# Designing a minibinder for an ATP synthase delta/epsilon domain

An arginine stands out on one strand of this site, with hydrophobic side chains and acidic residues nearby. It belongs to the target, an ATP synthase F1 complex delta/epsilon subunit N-terminal domain-containing protein from unclassified Candidatus Omnitrophota.

Target sequence: MFKVTLLTPKEQLYIGLALKVILPTQEGEITILDFHQPILSRLAQGVISVDDRWLFKIKDGIAQMSGLELLGMVET

The 72-residue minibinder meets it with an N-terminal loop and two helices.

Starting design: NRSAVLHFDEDLLPLEEDRERVRRLRSMMKNVLRMVRDPSVSRAELVRAKREVLKFSRELRRILIEREREAQ

Structure prediction before any mutation:
Amino acid sequence: MFKVTLLTPKEQLYIGLALKVILPTQEGEITILDFHQPILSRLAQGVISVDDRWLFKIKDGIAQMSGLELLGMVET
Amino acid sequence: NRSAVLHFDEDLLPLEEDRERVRRLRSMMKNVLRMVRDPSVSRAELVRAKREVLKFSRELRRILIEREREAQ
């Protein structure tokens, strides 16, 4: 279980814990689980999924996984 | 290098100035997390910091794409 902070400039889309986050990229989806190695990756148009329960349609963004925290900074 | 454009991996970037840009972006992202958790940070300051992250990320991607084209 890891911390997830998902933001647009004006909103906080999700702040809480998650078991699984799926991120859209130009080369496919990245699945983030516990103990995922550090990343800093561009996000493509698509859907961010948090625990297969909360779905967020985005146009682009950037995601950073470091330690047990995932920060997504996106445009919708 | 397509992986560097997608993942901003400084180990794959030959120019120090681009590696510094990646480190800066990481620092800006960490700073946004700090600001979100700090109740003394104004809404306007936070909006501005979030927008600067997105702007910087787009510019860095553009720079790295151009680097790839020049290397071909």
């Amino acid at each position: 279980m890891f911390k997830v902070t998902l933001l647009t400039p004006k909103e906080q889309l999700y702040i809480g814990l998650a078991l699984k986050v799926i991120l859209p990229t130009q080369e496919g989806e990245i699945t983030i689980l516990d103990f995922h190695q550090p990343i800093l990756s561009r996000l493509a148009q698509g859907v961010i999924s948090v625990d297969d329960r909360w779905l967020f349609k985005i146009k682009d963004g950037i995601a950073q996984m470091s330690g047990l925290e995932l920060l997504g900074m996106v445009e919708t | 290098n397509r992986s560097a454009v997608l993942h901003f991996d400084e180990d794959l970037l030959p120019l120090e100035e681009d590696r510094e840009r990646v480190r800066r972006l990481r620092s800006m992202m960490k700073n946004v997390l700090r600001m979100v958790r700090d109740p003394s940070v104004s809404r306007a300051e936070l909006v501005r910091a979030k927008r600067e992250v997105l702007k910087f990320s787009r510019e860095l991607r553009r720079i790295l794409i151009e680097r790839e084209r020049e290397a071909q």

All structures and binding outcomes here are computed predictions, not measurements. Each candidate is made from, and compared with, the reference, meaning the best design so far. Residues belong to the binder unless marked as the target's.

## 1. M29Y

Q: Is binding to the target preserved in the M29Y candidate?

A: No, predicted binding is greatly reduced. M29, in helix 1, lies against target I62, A63, Q64 and L71. With tyrosine, the binder cannot be placed reliably, perhaps because a rigid ring does not fit where flexible methionine does.

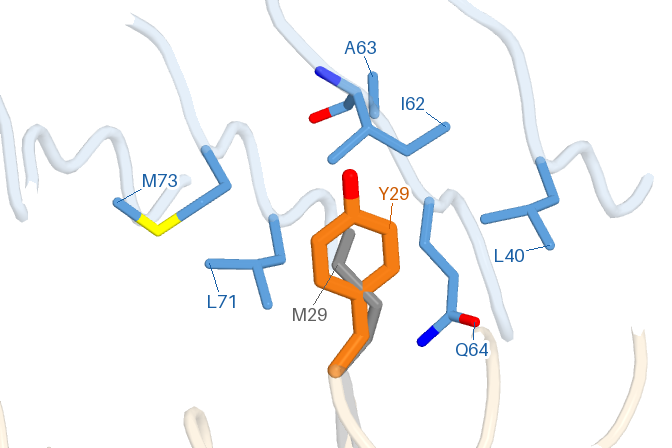
M29Y is overlaid on the earlier pose, with the old side chain gray, the new one orange, and target residues including I62, Q64 and L71 blue. Throughout, dashed lines are the polar contacts of just the one model drawn; the text goes by what most predictions agree on, which may be fewer bonds.

## 2. L6K

Q: Is L6K worth synthesizing if the goal is tighter binding?

A: Probably not; predicted binding looks unchanged, and the reference stays. This loop position keeps its backbone hydrogen bond with target R42. Lysine adds a salt bridge to target E27 but gives up leucine's contact with target T25, and the two may cancel.

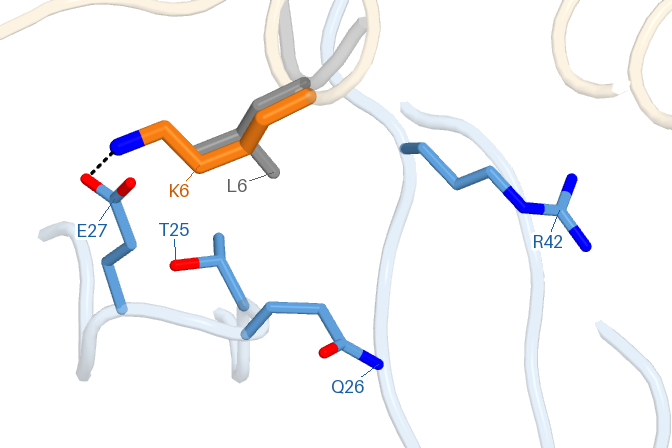
L6K is shown beside target T25, E27 and R42.

## 3. R58E

Q: If the reference acquires R58E, which way does binding move?

A: Sharply downward, the prediction says. R58, in helix 2, forms salt bridges with target D60 and E75. Glutamate pairs with target R42 instead, apparently a poor exchange for two bridges to an acidic patch.

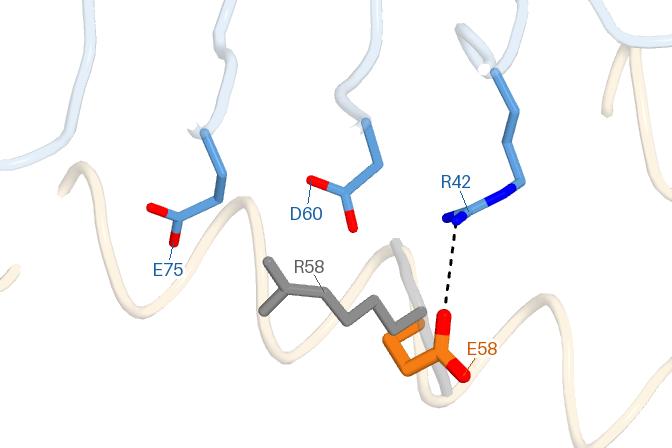
R58E is shown with target R42, D60 and E75.

## 4. L6E

Q: Does L6E weaken binding?

A: No, it strengthens predicted binding, and this candidate becomes the reference. Glutamate rests against target Q26 rather than target T25 and E27, keeping the backbone bond to target R42. Neighbouring H7 gains a hydrogen bond to target E27, so the benefit may come from a better-seated loop.

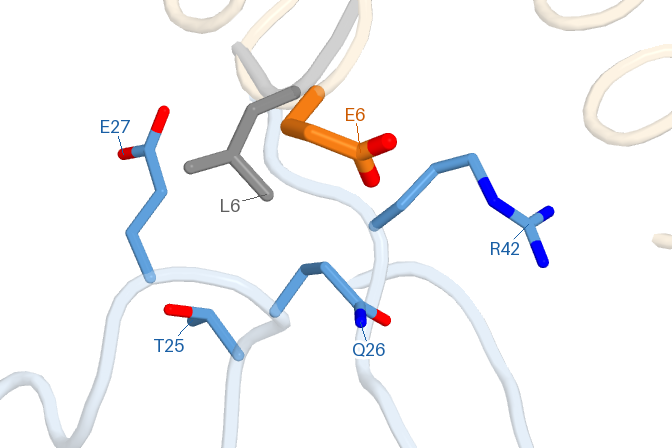
L6E appears beside target T25, Q26, E27 and R42.

## 5. V5T/L12K

Q: Suppose V5T/L12K is present. Does the design become a poorer binder?

A: No, it is predicted to be a better one, and both replacements join L6E in the reference. Loop position 5 only grazes target R42, and position 12 has no lasting contact, before or after. F8 gains a backbone hydrogen bond with target L40, which may help, but neither replacement can be credited alone.

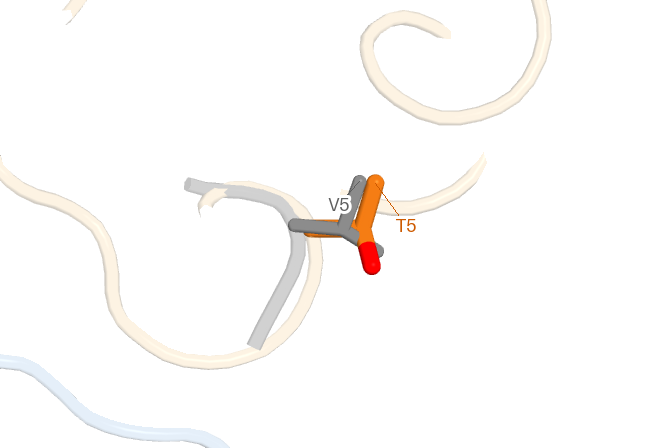
V5T is shown with no target residue near enough to draw.

## 6. R51L

Q: What would you expect if R51L is applied to the binder?

A: Expect roughly unchanged binding, so the replacement is not kept. Both side chains touch target P9 from helix 2. Leucine removes a positive charge near target K10, which suggests that this repulsion costs little.

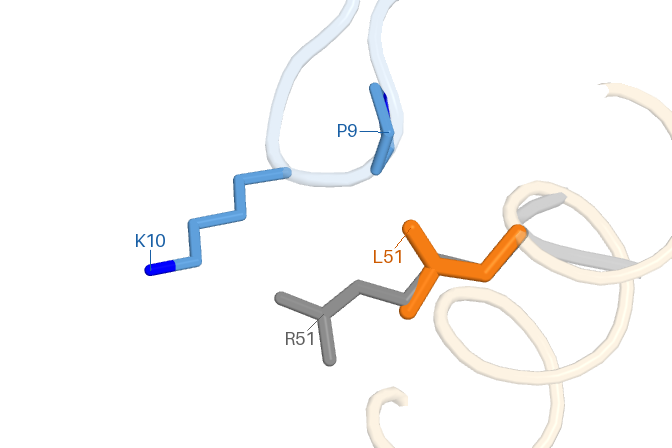
R51L is shown next to target P9 and K10.

## 7. M29I

Q: Is binding preserved with M29I?

A: No, it falls steeply in the prediction. Isoleucine still meets target Q64 and L71 but loses target I62 and A63. It is hydrophobic too, but its shorter, branched shape probably cannot span the patch as methionine does.

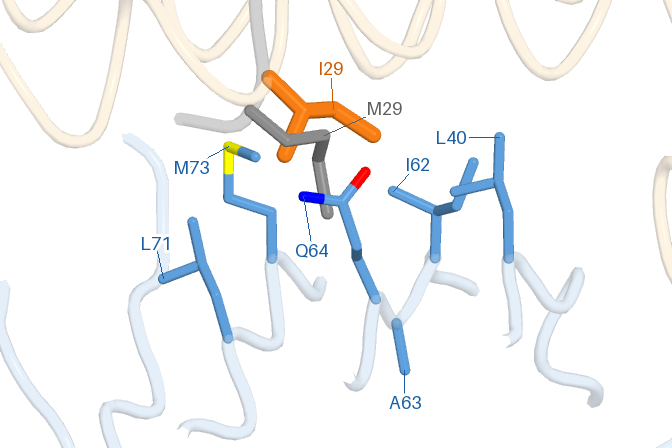
M29I appears with target I62, A63, Q64 and L71.

## 8. F8R

Q: Is F8R worth making for tighter binding?

A: No, it is predicted to bind far worse. The loop's F8 ring nestles against target L40, R42 and I62, whereas arginine finds no stable contact. S3, E6 and H7 also lose contacts, suggesting that the ring anchors the loop.

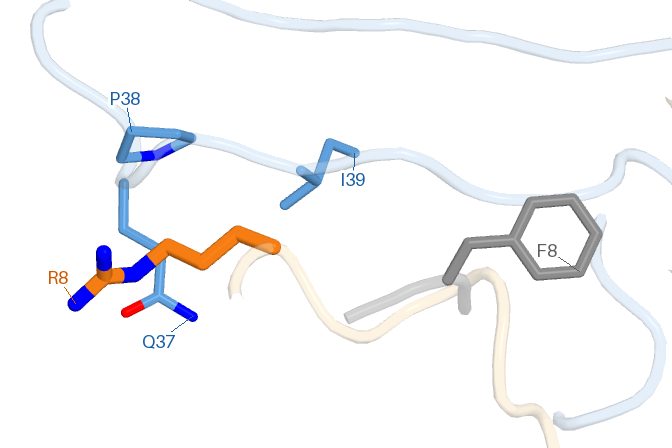
F8R is shown near target Q37, P38 and I39, with the old binder overlaid on the new pose.

## 9. K50L/R58N

Q: If the reference acquires K50L/R58N, where does binding go?

A: Far downward, as modelled. K50, in helix 2, lies along target L7, P9 and M73 and hydrogen-bonds to the backbone of target T8 and P9. The candidate docks differently, with L50 on target I62, Q64, L71 and M73, and N58 merely brushing target K3 and E69. Losing the lysine's hydrogen bonds, the arginine's salt bridges or both could be responsible.

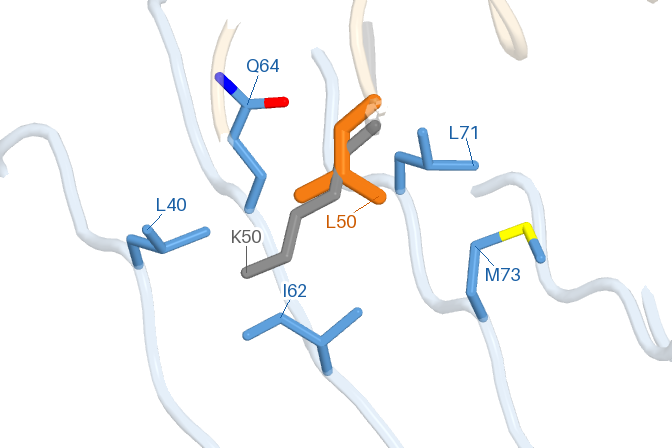
K50L is shown near target I62, Q64, L71 and M73, with the old binder overlaid on the new pose.

## 10. E6D/K50I

Q: Does E6D/K50I weaken binding?

A: Yes, predicted binding is much weaker. No dependable arrangement of the complex emerges, so contacts cannot apportion the blame. Aspartate shortens the loop side chain, while isoleucine lacks the amino group that lysine offers the target's backbone.

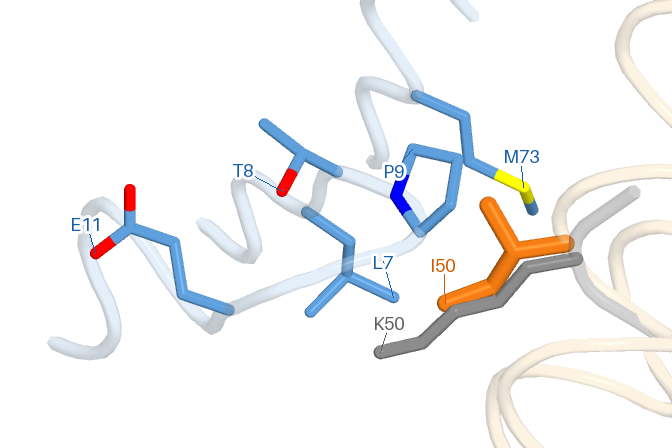
K50I is shown with target L7, T8, P9 and M73.

## 11. E6K

Q: Suppose E6K is present. Is the result a poorer binder?

A: Yes, a far poorer one by prediction. Lysine touches target E27, but the contact with target Q26 and the backbone bond to target R42 disappear. S3 and H7 also lose their hydrogen bonds to target E27. Lysine matches leucine in candidate 2, but here it displaces the more favorable glutamate, in a loop that may sit differently.

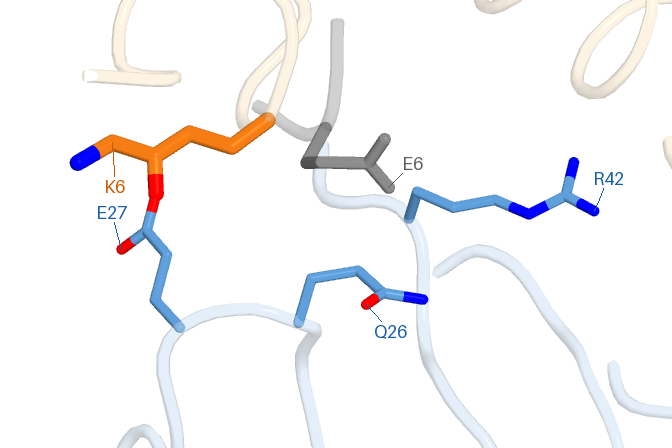
E6K appears beside target Q26, E27 and R42.

## 12. M29V

Q: What would you expect from M29V?

A: Expect much weaker binding. Like isoleucine, valine keeps target Q64 and L71 but misses target I62 and A63, again pointing to insufficient reach. In helix 2, V53 loses target M73, and a new contact between L54 and target G61 evidently does not compensate.

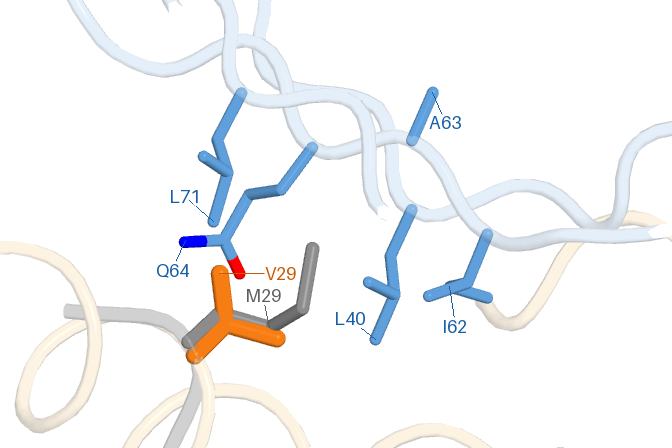
M29V is shown with target I62, A63, Q64 and L71.

## 13. S3P/R37K

Q: Is binding preserved in the S3P/R37K candidate?

A: Yes, predicted binding is essentially preserved, and the reference stays. In the loop, proline replaces a backbone hydrogen bond to target E27 with simple packing. In helix 1, lysine retains arginine's salt bridge to target E69 and its proximity to target K3. V47 gains contact with target P9, with no evident net benefit.

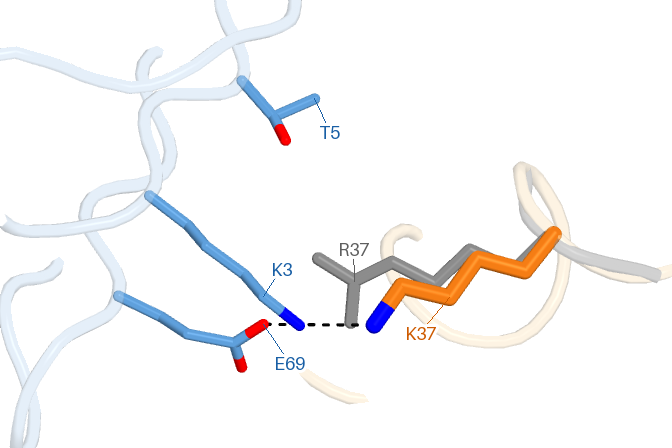
R37K appears with target K3, T5 and E69.

## 14. S57Y

Q: Is S57Y worth synthesizing for tighter binding?

A: No, it is expected to bind worse. S57, in helix 2, hydrogen-bonds to target R42 and touches target I62. Tyrosine leans on both and bonds to the backbone of target G61 instead. New salt bridges link E6 to target R42 and R61 to target D60, but S3 and H7 lose contacts, so the larger ring may disturb the loop.

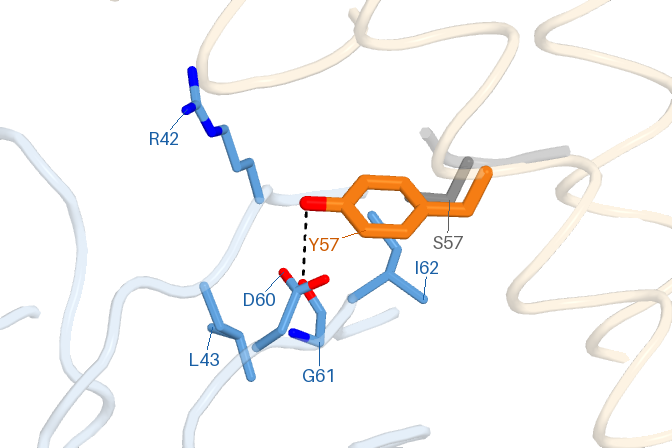
S57Y is shown among target R42, D60, G61 and I62.

## 15. R2L/K50Y

Q: If the reference acquires R2L/K50Y, which way does binding move?

A: Steeply downward, as computed. R2, in the loop, rests on target I30, while leucine only skims target E27. Tyrosine keeps lysine's packing partners but bonds to the backbone of target V74 instead of target T8 and P9. R51 and L54 both lose target P9, although helix 1 gains contacts. Helix 2 may be unseated, but the two replacements cannot be separated.

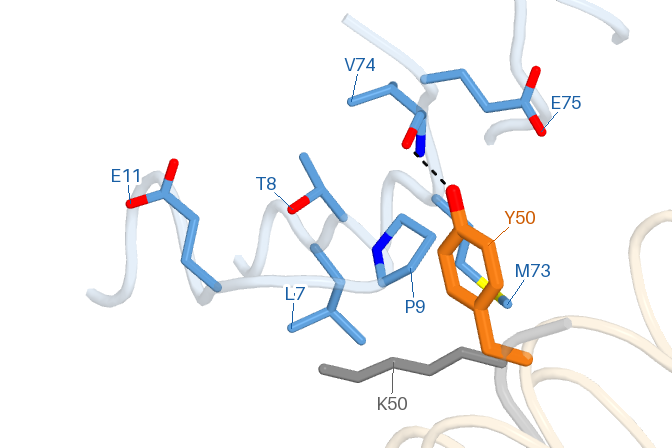
K50Y appears with target T8, P9, M73 and V74.

## 16. F8K

Q: Does F8K weaken binding?

A: Yes, it does in the prediction. Like arginine, lysine makes no persistent contact, and the backbone bonds from S3 to target E27 and E6 to target R42 vanish. R26 gains a hydrogen bond to target Q64, but this seems not to make up for the ring's hydrophobic packing.

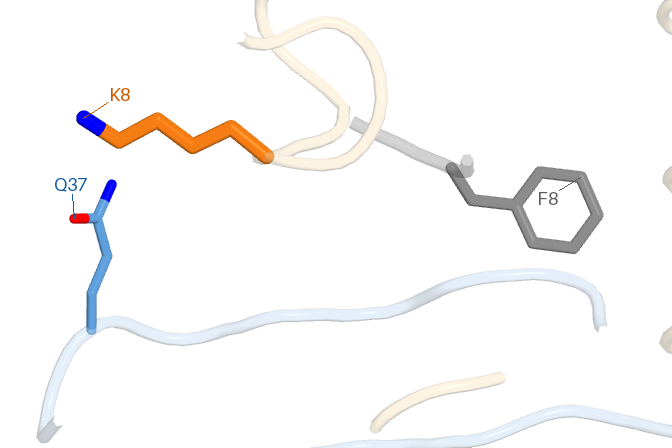
F8K is shown near target Q37, with the old binder overlaid on the new pose.

## 17. K50L/L54Q

Q: Suppose K50L/L54Q is present. Does the design bind more poorly?

A: Yes, it is predicted to bind far more poorly. In the reference, L54 of helix 2 covers target P9, M73 and E75. The binder now shifts, putting L50 on target I62 and L71, while Q54 touches target L71 and hydrogen-bonds to target E69. Both K50L candidates change pose, hinting that lysine sets the helix's position, though neither isolates it.

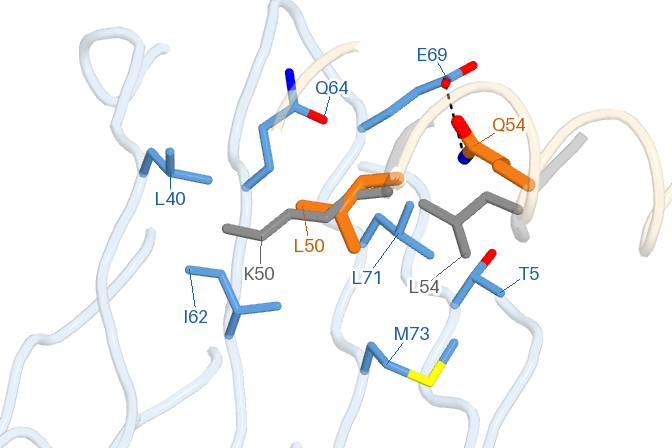
K50L/L54Q is shown near target I62, E69 and L71, with the old binder overlaid on the new pose.

## 18. R2M/L33F

Q: What would you expect if R2M/L33F is applied?

A: Expect far weaker binding. Methionine loses R2's contact with target I30 and hardly reaches target E27. In helix 1, phenylalanine keeps leucine's contacts with target T5 and L71 and adds target E69. The contacts do not clearly explain so large a drop.

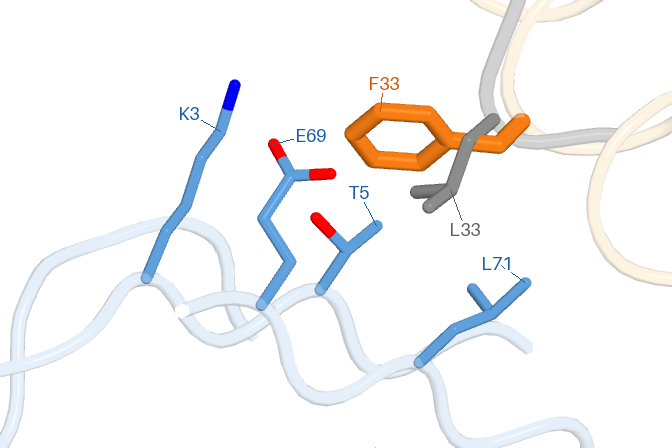
L33F appears with target T5, E69 and L71.

## The best design

Candidate 5, carrying V5T/L6E/L12K, is the best overall. It is predicted to bind far better than the start, and its interface is modelled with confidence.

Final sequence: NRSATEHFDEDKLPLEEDRERVRRLRSMMKNVLRMVRDPSVSRAELVRAKREVLKFSRELRRILIEREREAQ

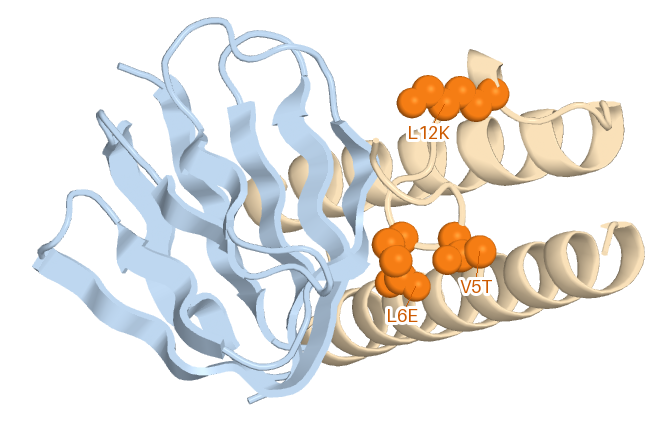
The whole complex is shown with the target pale blue, the binder pale orange, and side chains that differ from the start as orange spheres.

## What this target wants

In the loop, the predictions favor phenylalanine at position 8 against target L40, R42 and I62, supported by backbone hydrogen bonds to that strand. They prefer glutamate at 6 to leucine or lysine, and favor T5 and K12 as a pair.

In helix 1, they favor long, flexible methionine at 29, spanning target I62, A63, Q64 and L71. In helix 2, they favor small, polar serine at 57 beside target R42, and arginine at 58 facing target D60 and E75. Lysine at 50, bonding to the backbone of target T8 and P9, also looks important, although it is only ever replaced alongside another residue. The same caution applies to R2, L33 and L54. Positions 3, 37 and 51 tolerate the replacements tried.

The predictions argue against positive charge at 8, branched or aromatic side chains at 29, a bulky ring at 57 and negative charge at 58. Added contacts appear to be worth little when they come at the expense of the loop's existing hold on the target.